Biochemist: The binder covers a mostly helical surface of a Streptomyces tetratricopeptide repeat protein, where arginines and other polar residues lie beside a hydrophobic patch.

The target sequence is: MALRHRAHYLSEIGDLAGAVEVSEQLLADRLRVLGEDHPQVLTTRHNLANLRGRAGDAAGAAEALERLVPDMERVHGADFICTVLSRRAAVRWREEADGTSQGTE

The starting nanobody, numbered sequentially rather than by an antibody scheme, is: EVQLVESGGGLVQAGESLRLSCAASGSIASIYFMGWYRQPPGKQREGVAAINSDDDTVYAESVKGRFAISKANAKNTVYLQMNSLRPEDTAVYYCKVESSDGEYWGQGTQVTVSS

Predicted starting complex, target first:
Amino acid sequence: MALRHRAHYLSEIGDLAGAVEVSEQLLADRLRVLGEDHPQVLTTRHNLANLRGRAGDAAGAAEALERLVPDMERVHGADFICTVLSRRAAVRWREEADGTSQGTE
Amino acid sequence: EVQLVESGGGLVQAGESLRLSCAASGSIASIYFMGWYRQPPGKQREGVAAINSDDDTVYAESVKGRFAISKANAKNTVYLQMNSLRPEDTAVYYCKVESSDGEYWGQGTQVTVSS
């Protein structure tokens, strides 16, 4: 079973930690084969960040998406859809992370 | 194998409405979004509207307030309600699915808006 289908299956049955692990392998493989600026790599980074957030790591998800948005802007240019969706996800995970852990600021 | 089938295009007068639909068939892993792009005559393809699994929607500025995107989860289907159509909306409209497998495109449906 291809890694992408295994990650999807694990996510569907609620094994989010497993889905993250498989998605990390998928990202590493795609980085090696396609390079860091390939649109499939950018989409894989987005999906992995969301999985991490769903698995309980809201701060890690936010950090990953905050780094991803400038790369989305550069690569996609005028095609705004991926960039806007990733920016909204970044804001959402940052709010969750700050609402659960950031009371001292 | 993944297939996207668009329908609902046609010829209408300015001010009228059309509803486009796009049904995805086959096995698609991890959908990021489903949405619509359009290619006006002599211009590059441009994004129109998209919706993701969390029901977040995004629209081009030129269509905000006139177009509404929605989905039917049980059928992997996305709809574009296009109201108050203008001649500038004339284009071939393409359905797109962005997924972890890459992107998939429909063959396009023509929308022509006459004044």
């Amino acid at each position: 079973m291809a890694l992408r289908h295994r990650a999807h299956y694990l996510s569907e049955i609620g094994d989010l930690a497993g889905a993250v692990e498989v998605s990390e392998q998928l990202l590493a493989d795609r980085l090696r084969v396609l390079g860091e600026d390939h649109p499939q790599v950018l989409t894989t980074r987005h999906n992995l960040a969301n999985l991490r957030g769903r698995a309980g790591d809201a701060a890690g998800a936010a950090e990953a998406l905050e780094r991803l948005v400038p790369d989305m802007e550069r690569v996609h240019g005028a095609d705004f859809i991926c960039t806007v969706l990733s920016r909204r996800a970044a804001v959402r995970w940052r709010e969750e992370a700050d609402g659960t852990s950031q009371g001292t600021e | 194998e993944v297939q996207l089938v668009e329908s609902g295009g046609g010829l209408v007068q300015a001010g009228e409405s059309l509803r486009l639909s796009c049904a995805a068939s086959g096995s698609i892993a991890s959908i990021y979004f489903m949405g619509w792009y359009r290619q006006p005559p002599g211009k590059q393809r441009e994004g129109v509207a998209a919706i993701n699994s969390d029901d977040d929607t995004v629209y081009a500025e030129s269509v905000k307030g006139r177009f509404a995107i929605s989905k039917a989860n049980a059928k992997n289907t996305v709809y574009l309600q296009m109201n108050s159509l203008r001649p500038e909306d004339t284009a071939v409209y393409y359905c797109k699915v962005e997924s972890s497998d890459g992107e998939y495109w429909g063959q396009g449906t023509q929308v022509t808006v006459s004044s």

Structural biologist: Every structure and outcome here is computed, and none has been checked by experiment.

Biochemist: In the binder's CDR1, Tyr32 lies against target Thr43, His46, Cys82 and Leu85 and hydrogen-bonds to His46, Cys82 and Ser86. Glu98 in CDR3 hydrogen-bonds to Thr43. Should Tyr32Gln with Glu98Gly be avoided?

Structural biologist: Yes, predicted binding drops sharply, and the mutant has no reliable placement. Losing the well-connected ring may be responsible, but the changes aren't separated.

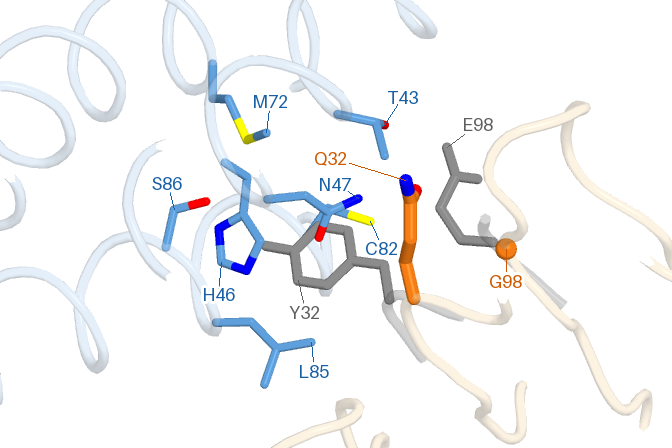
Tyr32Gln and Glu98Gly near target Thr43, His46, Cys82 and Leu85, with old side chains gray, new ones orange and target residues blue. Each close-up shows one of several predicted models, with close polar atoms joined by dashes; only those that persist from model to model count as bonds in the text.

Biochemist: In CDR3, Lys96 grazes target Asp79, and Ser100's backbone hydrogen-bonds to Arg30. Would a Lys96Leu, Ser100Asp mutant beat the running best?

Structural biologist: Probably not; it is predicted to fall far short. No dependable pose emerges, so contacts can't tell us why.

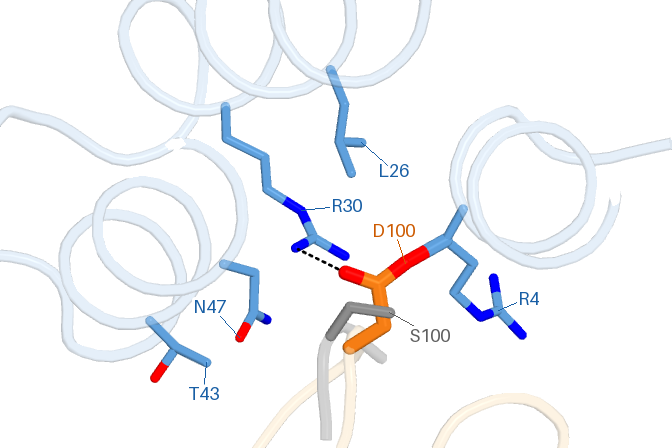
Ser100Asp near target Arg4, Arg30 and Thr43.

Biochemist: Asn52 in CDR2 rests on target Leu85, and Glu98 has its bond to Thr43. With Asn52Asp and Glu98Asp, which way would binding move?

Structural biologist: Upward, by prediction, so both carry forward. Asp52 keeps Leu85 and hydrogen-bonds to target His46 and Asn50, while Asp98 has no stable contact. The binder shifts: Tyr32 trades His46 and its Cys82 bond for Asn47, and Phe33 reaches Thr43 and His46. A carboxylate accepting hydrogen bonds plausibly helps, though neither change is tested alone.

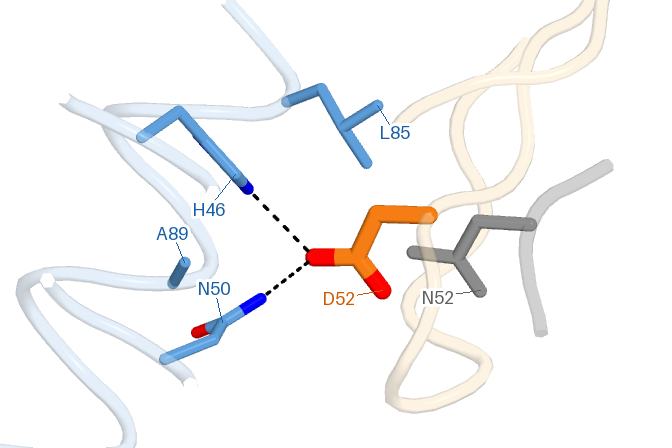
Asn52Asp with target His46, Asn50 and Leu85.

Biochemist: Phe33 in CDR1 now sits against target Thr43, His46, Cys82 and Leu85. Your call on Phe33Ile: keep, cut or indifferent?

Structural biologist: Keep; predicted binding improves greatly. Ile33 retains all those contacts except Thr43. I infer that a smaller, branched hydrophobe fits between these helices better than a broad ring.

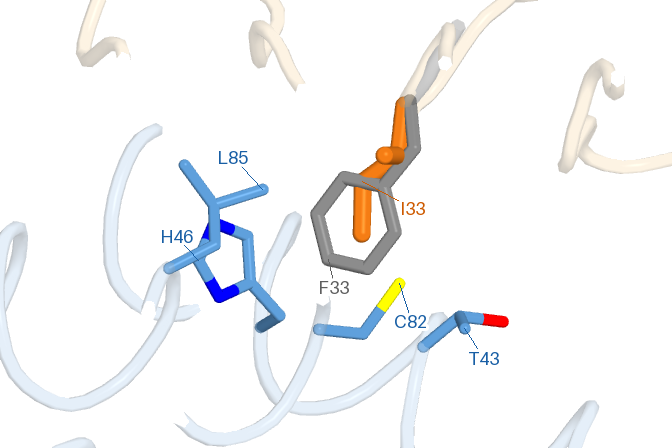
Phe33Ile with target Thr43, His46, Cys82 and Leu85.

Biochemist: Tyr32 contacts target Thr43, Thr44 and Asn47, Asp52 bonds to His46 and Asn50, and Lys96 brushes Phe80. Is a Tyr32Arg, Asp52Thr, Lys96Leu mutant worse than the running best?

Structural biologist: Yes, far worse in the prediction, and it docks differently. Arg32 finds no lasting partner, Thr52 only skims Thr43, and Leu96 meets Ile81. Losing both the ring's packing and the aspartate's bonds could explain it.

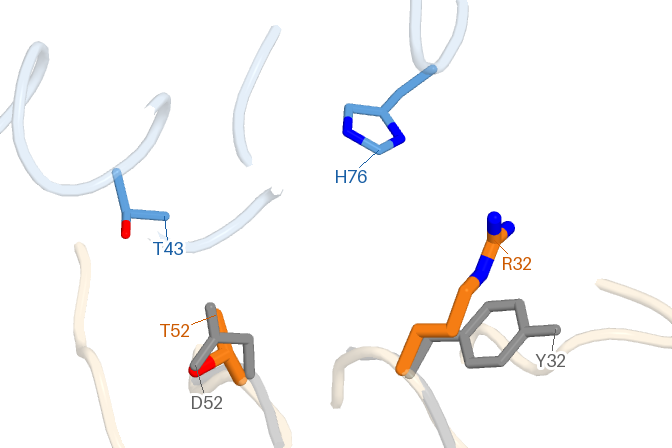
Tyr32Arg and Asp52Thr with target Thr43 and His76, the old binder overlaid on the new pose.

Biochemist: Asp56 in CDR2 touches target Ala89 and forms a salt bridge with Arg92. Gly102 in CDR3 grazes Gln40. Should we avoid Asp56Glu with Gly102Arg?

Structural biologist: Yes, computed binding drops. Glu56 keeps the bridge but lies against Leu85 and Arg88, and Arg102 still hardly reaches Gln40. The longer acid may fit less well, or the arginine may disturb CDR3.

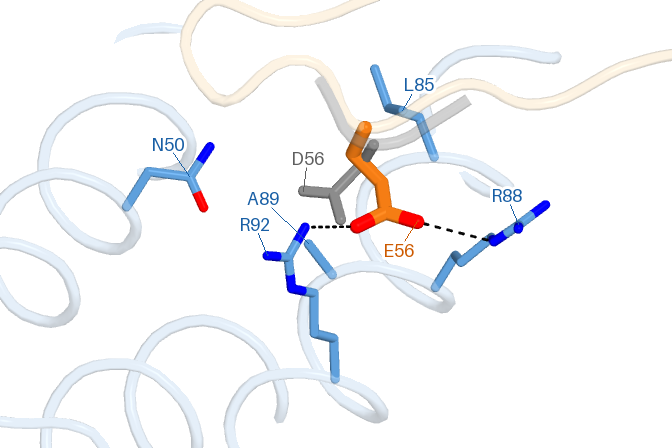
Asp56Glu with target Leu85, Arg88, Ala89 and Arg92.

Biochemist: Ala29 in CDR1 lightly touches target Arg4 and His8. If Ala29Ser were built, would it beat the running best?

Structural biologist: Probably not; they're predicted to be even, so alanine stays. Ser29 makes a backbone hydrogen bond to His8, which perhaps only replaces one to water.

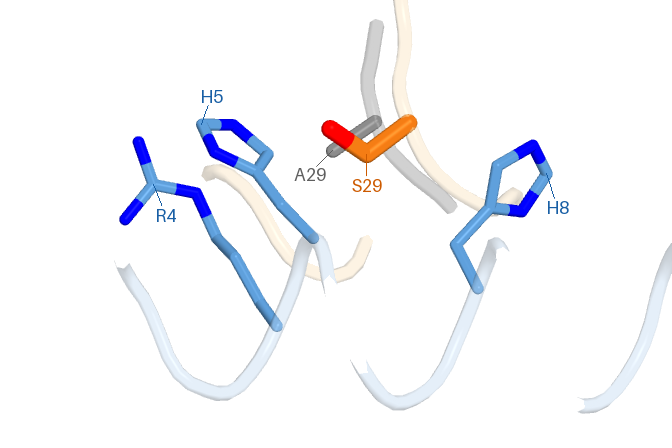
Ala29Ser with target Arg4, His5 and His8.

Biochemist: Thr57 in CDR2 has only glancing contact with target Leu85 and Arg88. Where would Thr57Glu take binding?

Structural biologist: Probably nowhere; the prediction stays flat. Glu57 is just as peripheral and forms no salt bridge with Arg88, so its charge seems to go unused.

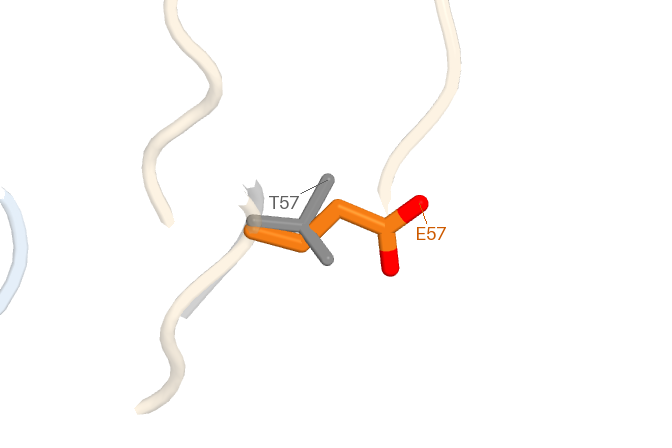
Thr57Glu, with no target residue close enough to draw.

Biochemist: Ser30 in CDR1 leans on target His8. Keep, cut or indifferent on Ser30Gly?

Structural biologist: Indifferent; modelled binding is flat, and serine stays. Gly30 nearly loses His8, suggesting that this contact is worth little.

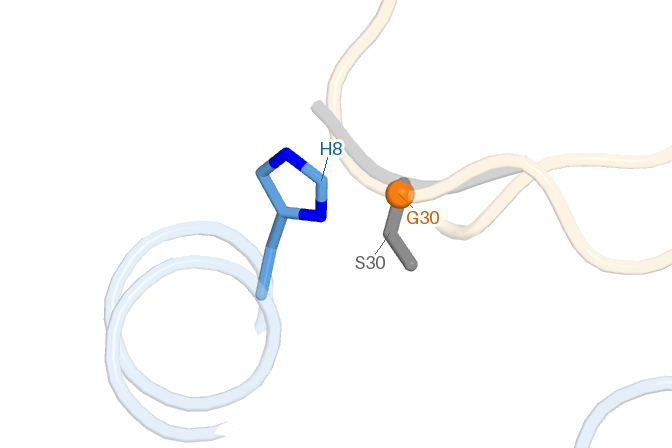
Ser30Gly beside target His8.

Biochemist: Asp56 bridges to target Arg92, Asp101 in CDR3 bridges to Arg4, and Gly102 skims Gln40. Is a mutant with Asp56His, Asp101Glu and Gly102Ile worse than the running best?

Structural biologist: Yes, it's predicted to be worse. His56 touches Ala89, Arg92 and Trp93 without a salt bridge, and binder Asp54 loses its own bridge to Arg92. Glu101 keeps Arg4 and adds a backbone bond to Gln40, while Ile102 remains marginal. I suspect the lost pairing with Arg92.

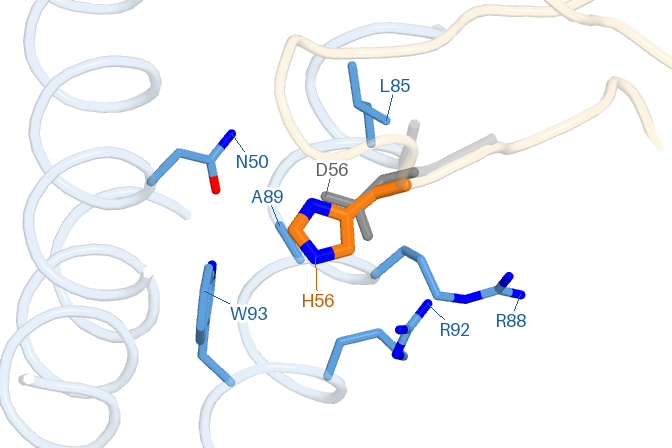
Asp56His with target Ala89, Arg92 and Trp93.

Biochemist: Ser53 in CDR2 brushes target Asn47, Asn50 and Arg54, and Asp56 pairs with Arg92. Should Ser53Leu with Asp56Trp be avoided?

Structural biologist: Yes, predicted binding falls steeply. Leu53 only grazes Asn47. Trp56 lies against Ala89, Arg92 and Trp93, but again both of Arg92's salt bridges disappear. Bulk seems a poor substitute for charge here, though Leu53 may share the blame.

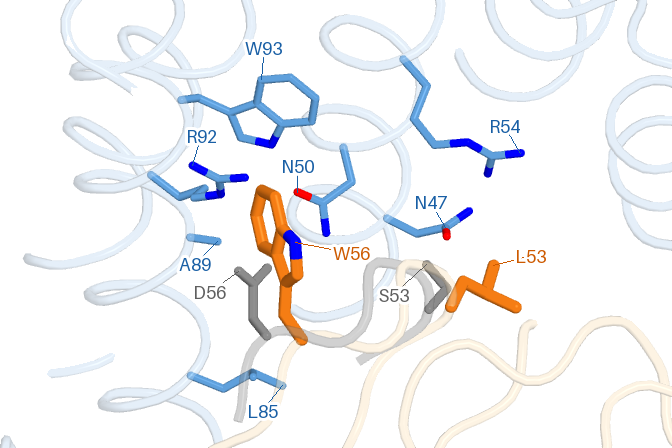
Asp56Trp and Ser53Leu with target Asn47, Ala89, Arg92 and Trp93.

Biochemist: Tyr32 covers target Thr43, Thr44 and Asn47, and Asp52 bonds to His46 and Asn50. Ser100 touches Arg4, with backbone bonds to Arg30 and Gln40. Would Tyr32Thr, Asp52Thr and Ser100Asp together beat the running best?

Structural biologist: Probably not; the prediction falls far short and gives no trustworthy pose. All three loops are altered at once, so the cause is unresolved.

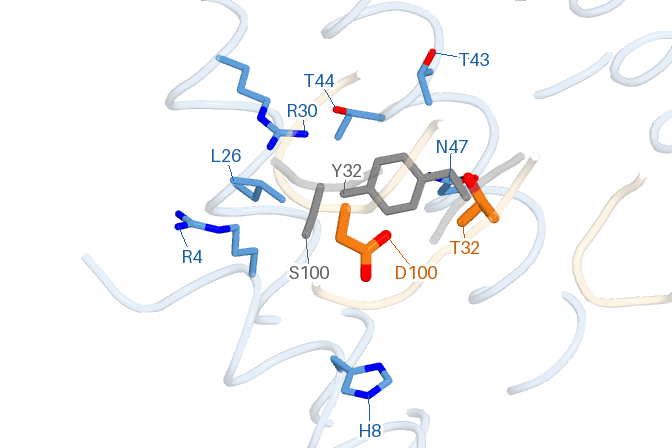
Ser100Asp and Tyr32Thr near target Arg4, Arg30, Thr43 and Asn47.

Biochemist: Ile33 nestles against target His46, Cys82 and Leu85, Ser100 bonds to Arg30 and Gln40, and Asp101 pairs with Arg4. Which way does binding go with Ile33Ser, Ser100Trp and Asp101Tyr?

Structural biologist: Far downward, by prediction, with no convincing placement. Serine presumably can't replace isoleucine's hydrophobic packing, and two aromatics may crowd CDR3 while giving up a charge pair.

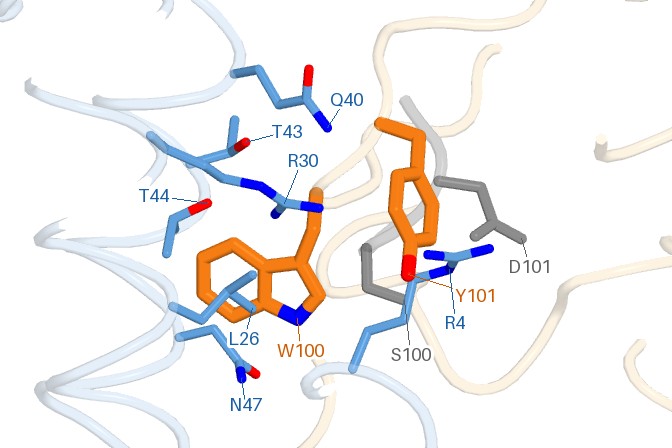
Ser100Trp and Asp101Tyr overlaid on the earlier pose, near target Arg4, Arg30 and Gln40.

Biochemist: Asp54 in CDR2 touches target Asn50 and bridges to both Arg54 and Arg92. What's your call on Asp54Glu?

Structural biologist: Indifferent; computed binding is level, so aspartate stays. Glu54 keeps the Arg54 bridge and touches Asn50, Arg92 and Trp93. The added Trp93 contact may offset the lost Arg92 bridge.

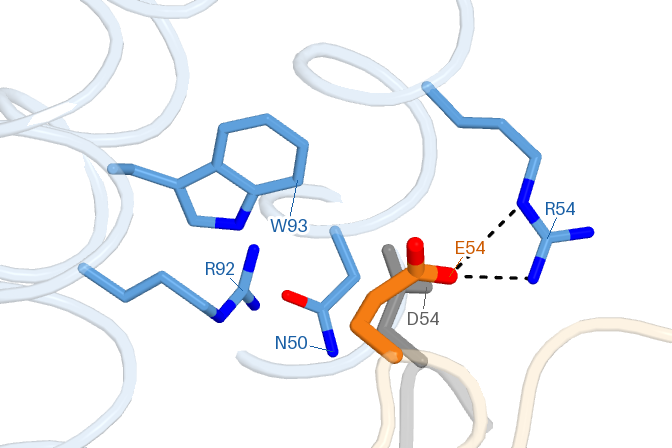
Asp54Glu with target Asn50, Arg54, Arg92 and Trp93.

Biochemist: Tyr32 rests on target Thr43, Thr44 and Asn47, and Ser100 sits by Arg4, Arg30 and Gln40. Is the Tyr32Arg, Ser100Arg mutant worse than the running best?

Structural biologist: Yes, much worse as modelled, and its pose is uncertain. Adding positive charge near the target's arginines may cause repulsion, though losing the tyrosine could matter too.

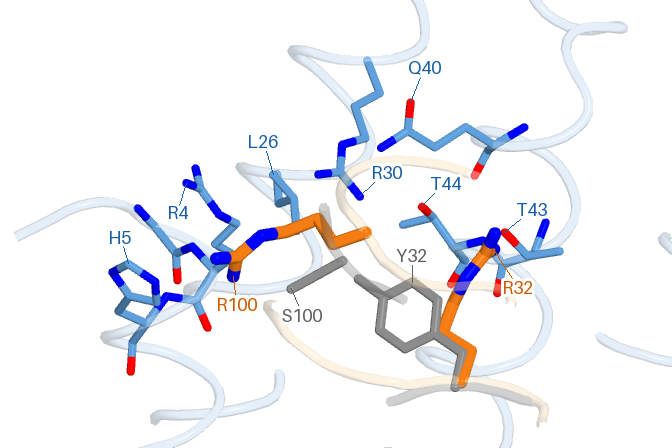
Tyr32Arg and Ser100Arg overlaid on the earlier pose, near target Arg4, Arg30 and Thr43.

Biochemist: Ser30 touches target His8, Thr57 skims Leu85 and Arg88, and Val58 in CDR2 contacts Ile81, Val84, Leu85 and Arg88. Should Ser30Pro, Thr57Ile and Val58Ala together be avoided?

Structural biologist: No, they boost predicted binding, and all three carry forward. Pro30 meets target Ser11 and Glu12, Ile57's backbone bonds to Arg88, and Ala58 keeps the three hydrophobic partners. CDR1's contacts rearrange: Ser27 and Ala29 engage His8, Ile31 reaches Asn47, and Tyr32 loses its packing. Proline may brace the loop and alanine may let CDR2 settle closer, but no single change can be credited.

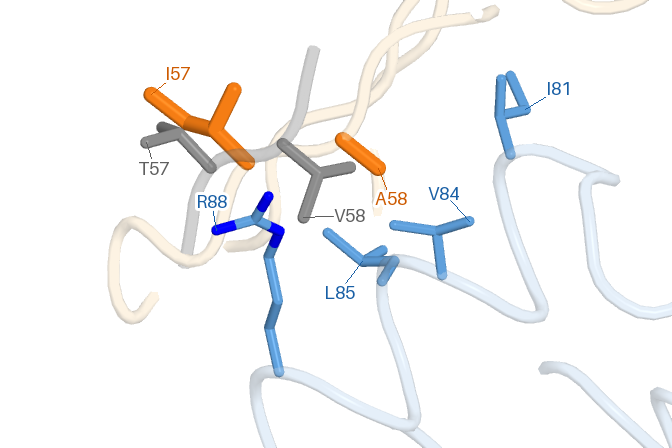
Val58Ala and Thr57Ile with target Ile81, Val84, Leu85 and Arg88.

Biochemist: Ser100 now has just its backbone bond to target Arg30. Assuming Ser100Leu were built, would it beat the running best?

Structural biologist: Probably not; they come out even in the prediction, so serine stays. Leu100 keeps that bond and touches Asn47, while binder Ala29 bonds to His8 and Asp101 contacts Arg4. Leucine may be tolerated because the Arg30 bond needs only the backbone.

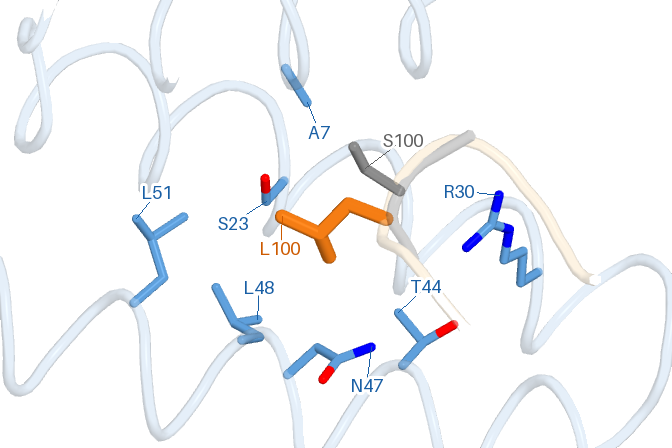
Ser100Leu with target Arg30, Asn47 and Leu51.

Biochemist: Ile51 in CDR2 makes slight contact with target Leu85. If the running best acquires Ile51Arg, which way does binding move?

Structural biologist: Downward, as computed, so isoleucine stays. Arg51 is equally remote from Leu85, yet CDR1's contacts change: Ser27 and Ala29 lose His8, Pro30 trades Ser11 for His8, and Tyr32 returns to Thr43 and Asn47. The effect looks indirect, perhaps through the nanobody's own packing.

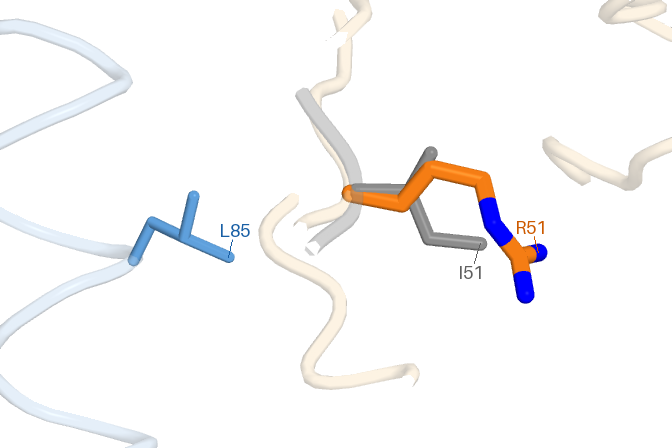
Ile51Arg with target Leu85.

Biochemist: Which design is best overall?

Structural biologist: The one carrying Ser30Pro, Phe33Ile, Asn52Asp, Thr57Ile, Val58Ala and Glu98Asp. It is predicted to bind far better than the start, with a confidently modelled interface.

Its sequence is: EVQLVESGGGLVQAGESLRLSCAASGSIAPIYIMGWYRQPPGKQREGVAAIDSDDDIAYAESVKGRFAISKANAKNTVYLQMNSLRPEDTAVYYCKVDSSDGEYWGQGTQVTVSS

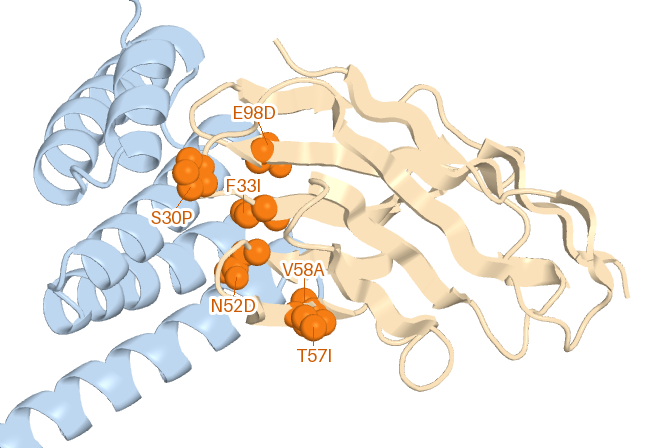
The final complex, with the target pale blue, the binder pale orange and side chains that differ from the start as orange spheres.

Biochemist: So what does this target want from a binder?

Structural biologist: The predictions favor compact hydrophobes in the middle and acids beside them. Binder Ile33, against target Thr43, His46 and Leu85, is the clearest single gain. Binder Tyr37, Ala50 and Ala58 cover the patch formed by target Phe80, Ile81, Val84 and Leu85.

In CDR2, they favor Asp52 for hydrogen bonds to target His46 and Asn50, either acid at 54 for target Arg54, and Asp56 for Arg92. At the edges, binder Pro30 meets Ser11 and Glu12, and the backbones of Ile57 and Ser100 bond to Arg88 and Arg30. Binder positions 29, 30, 57 and 100 each tolerate a lone change.

They disfavor arginine at binder position 51 and, on evidence from combined changes only, aromatics at 56, threonine at 52 and added positive charge near the target's arginines. I would also leave Tyr32 alone: every mutant replacing it is predicted to fare far worse, although each has other changes and the ring no longer packs against the target in the final model.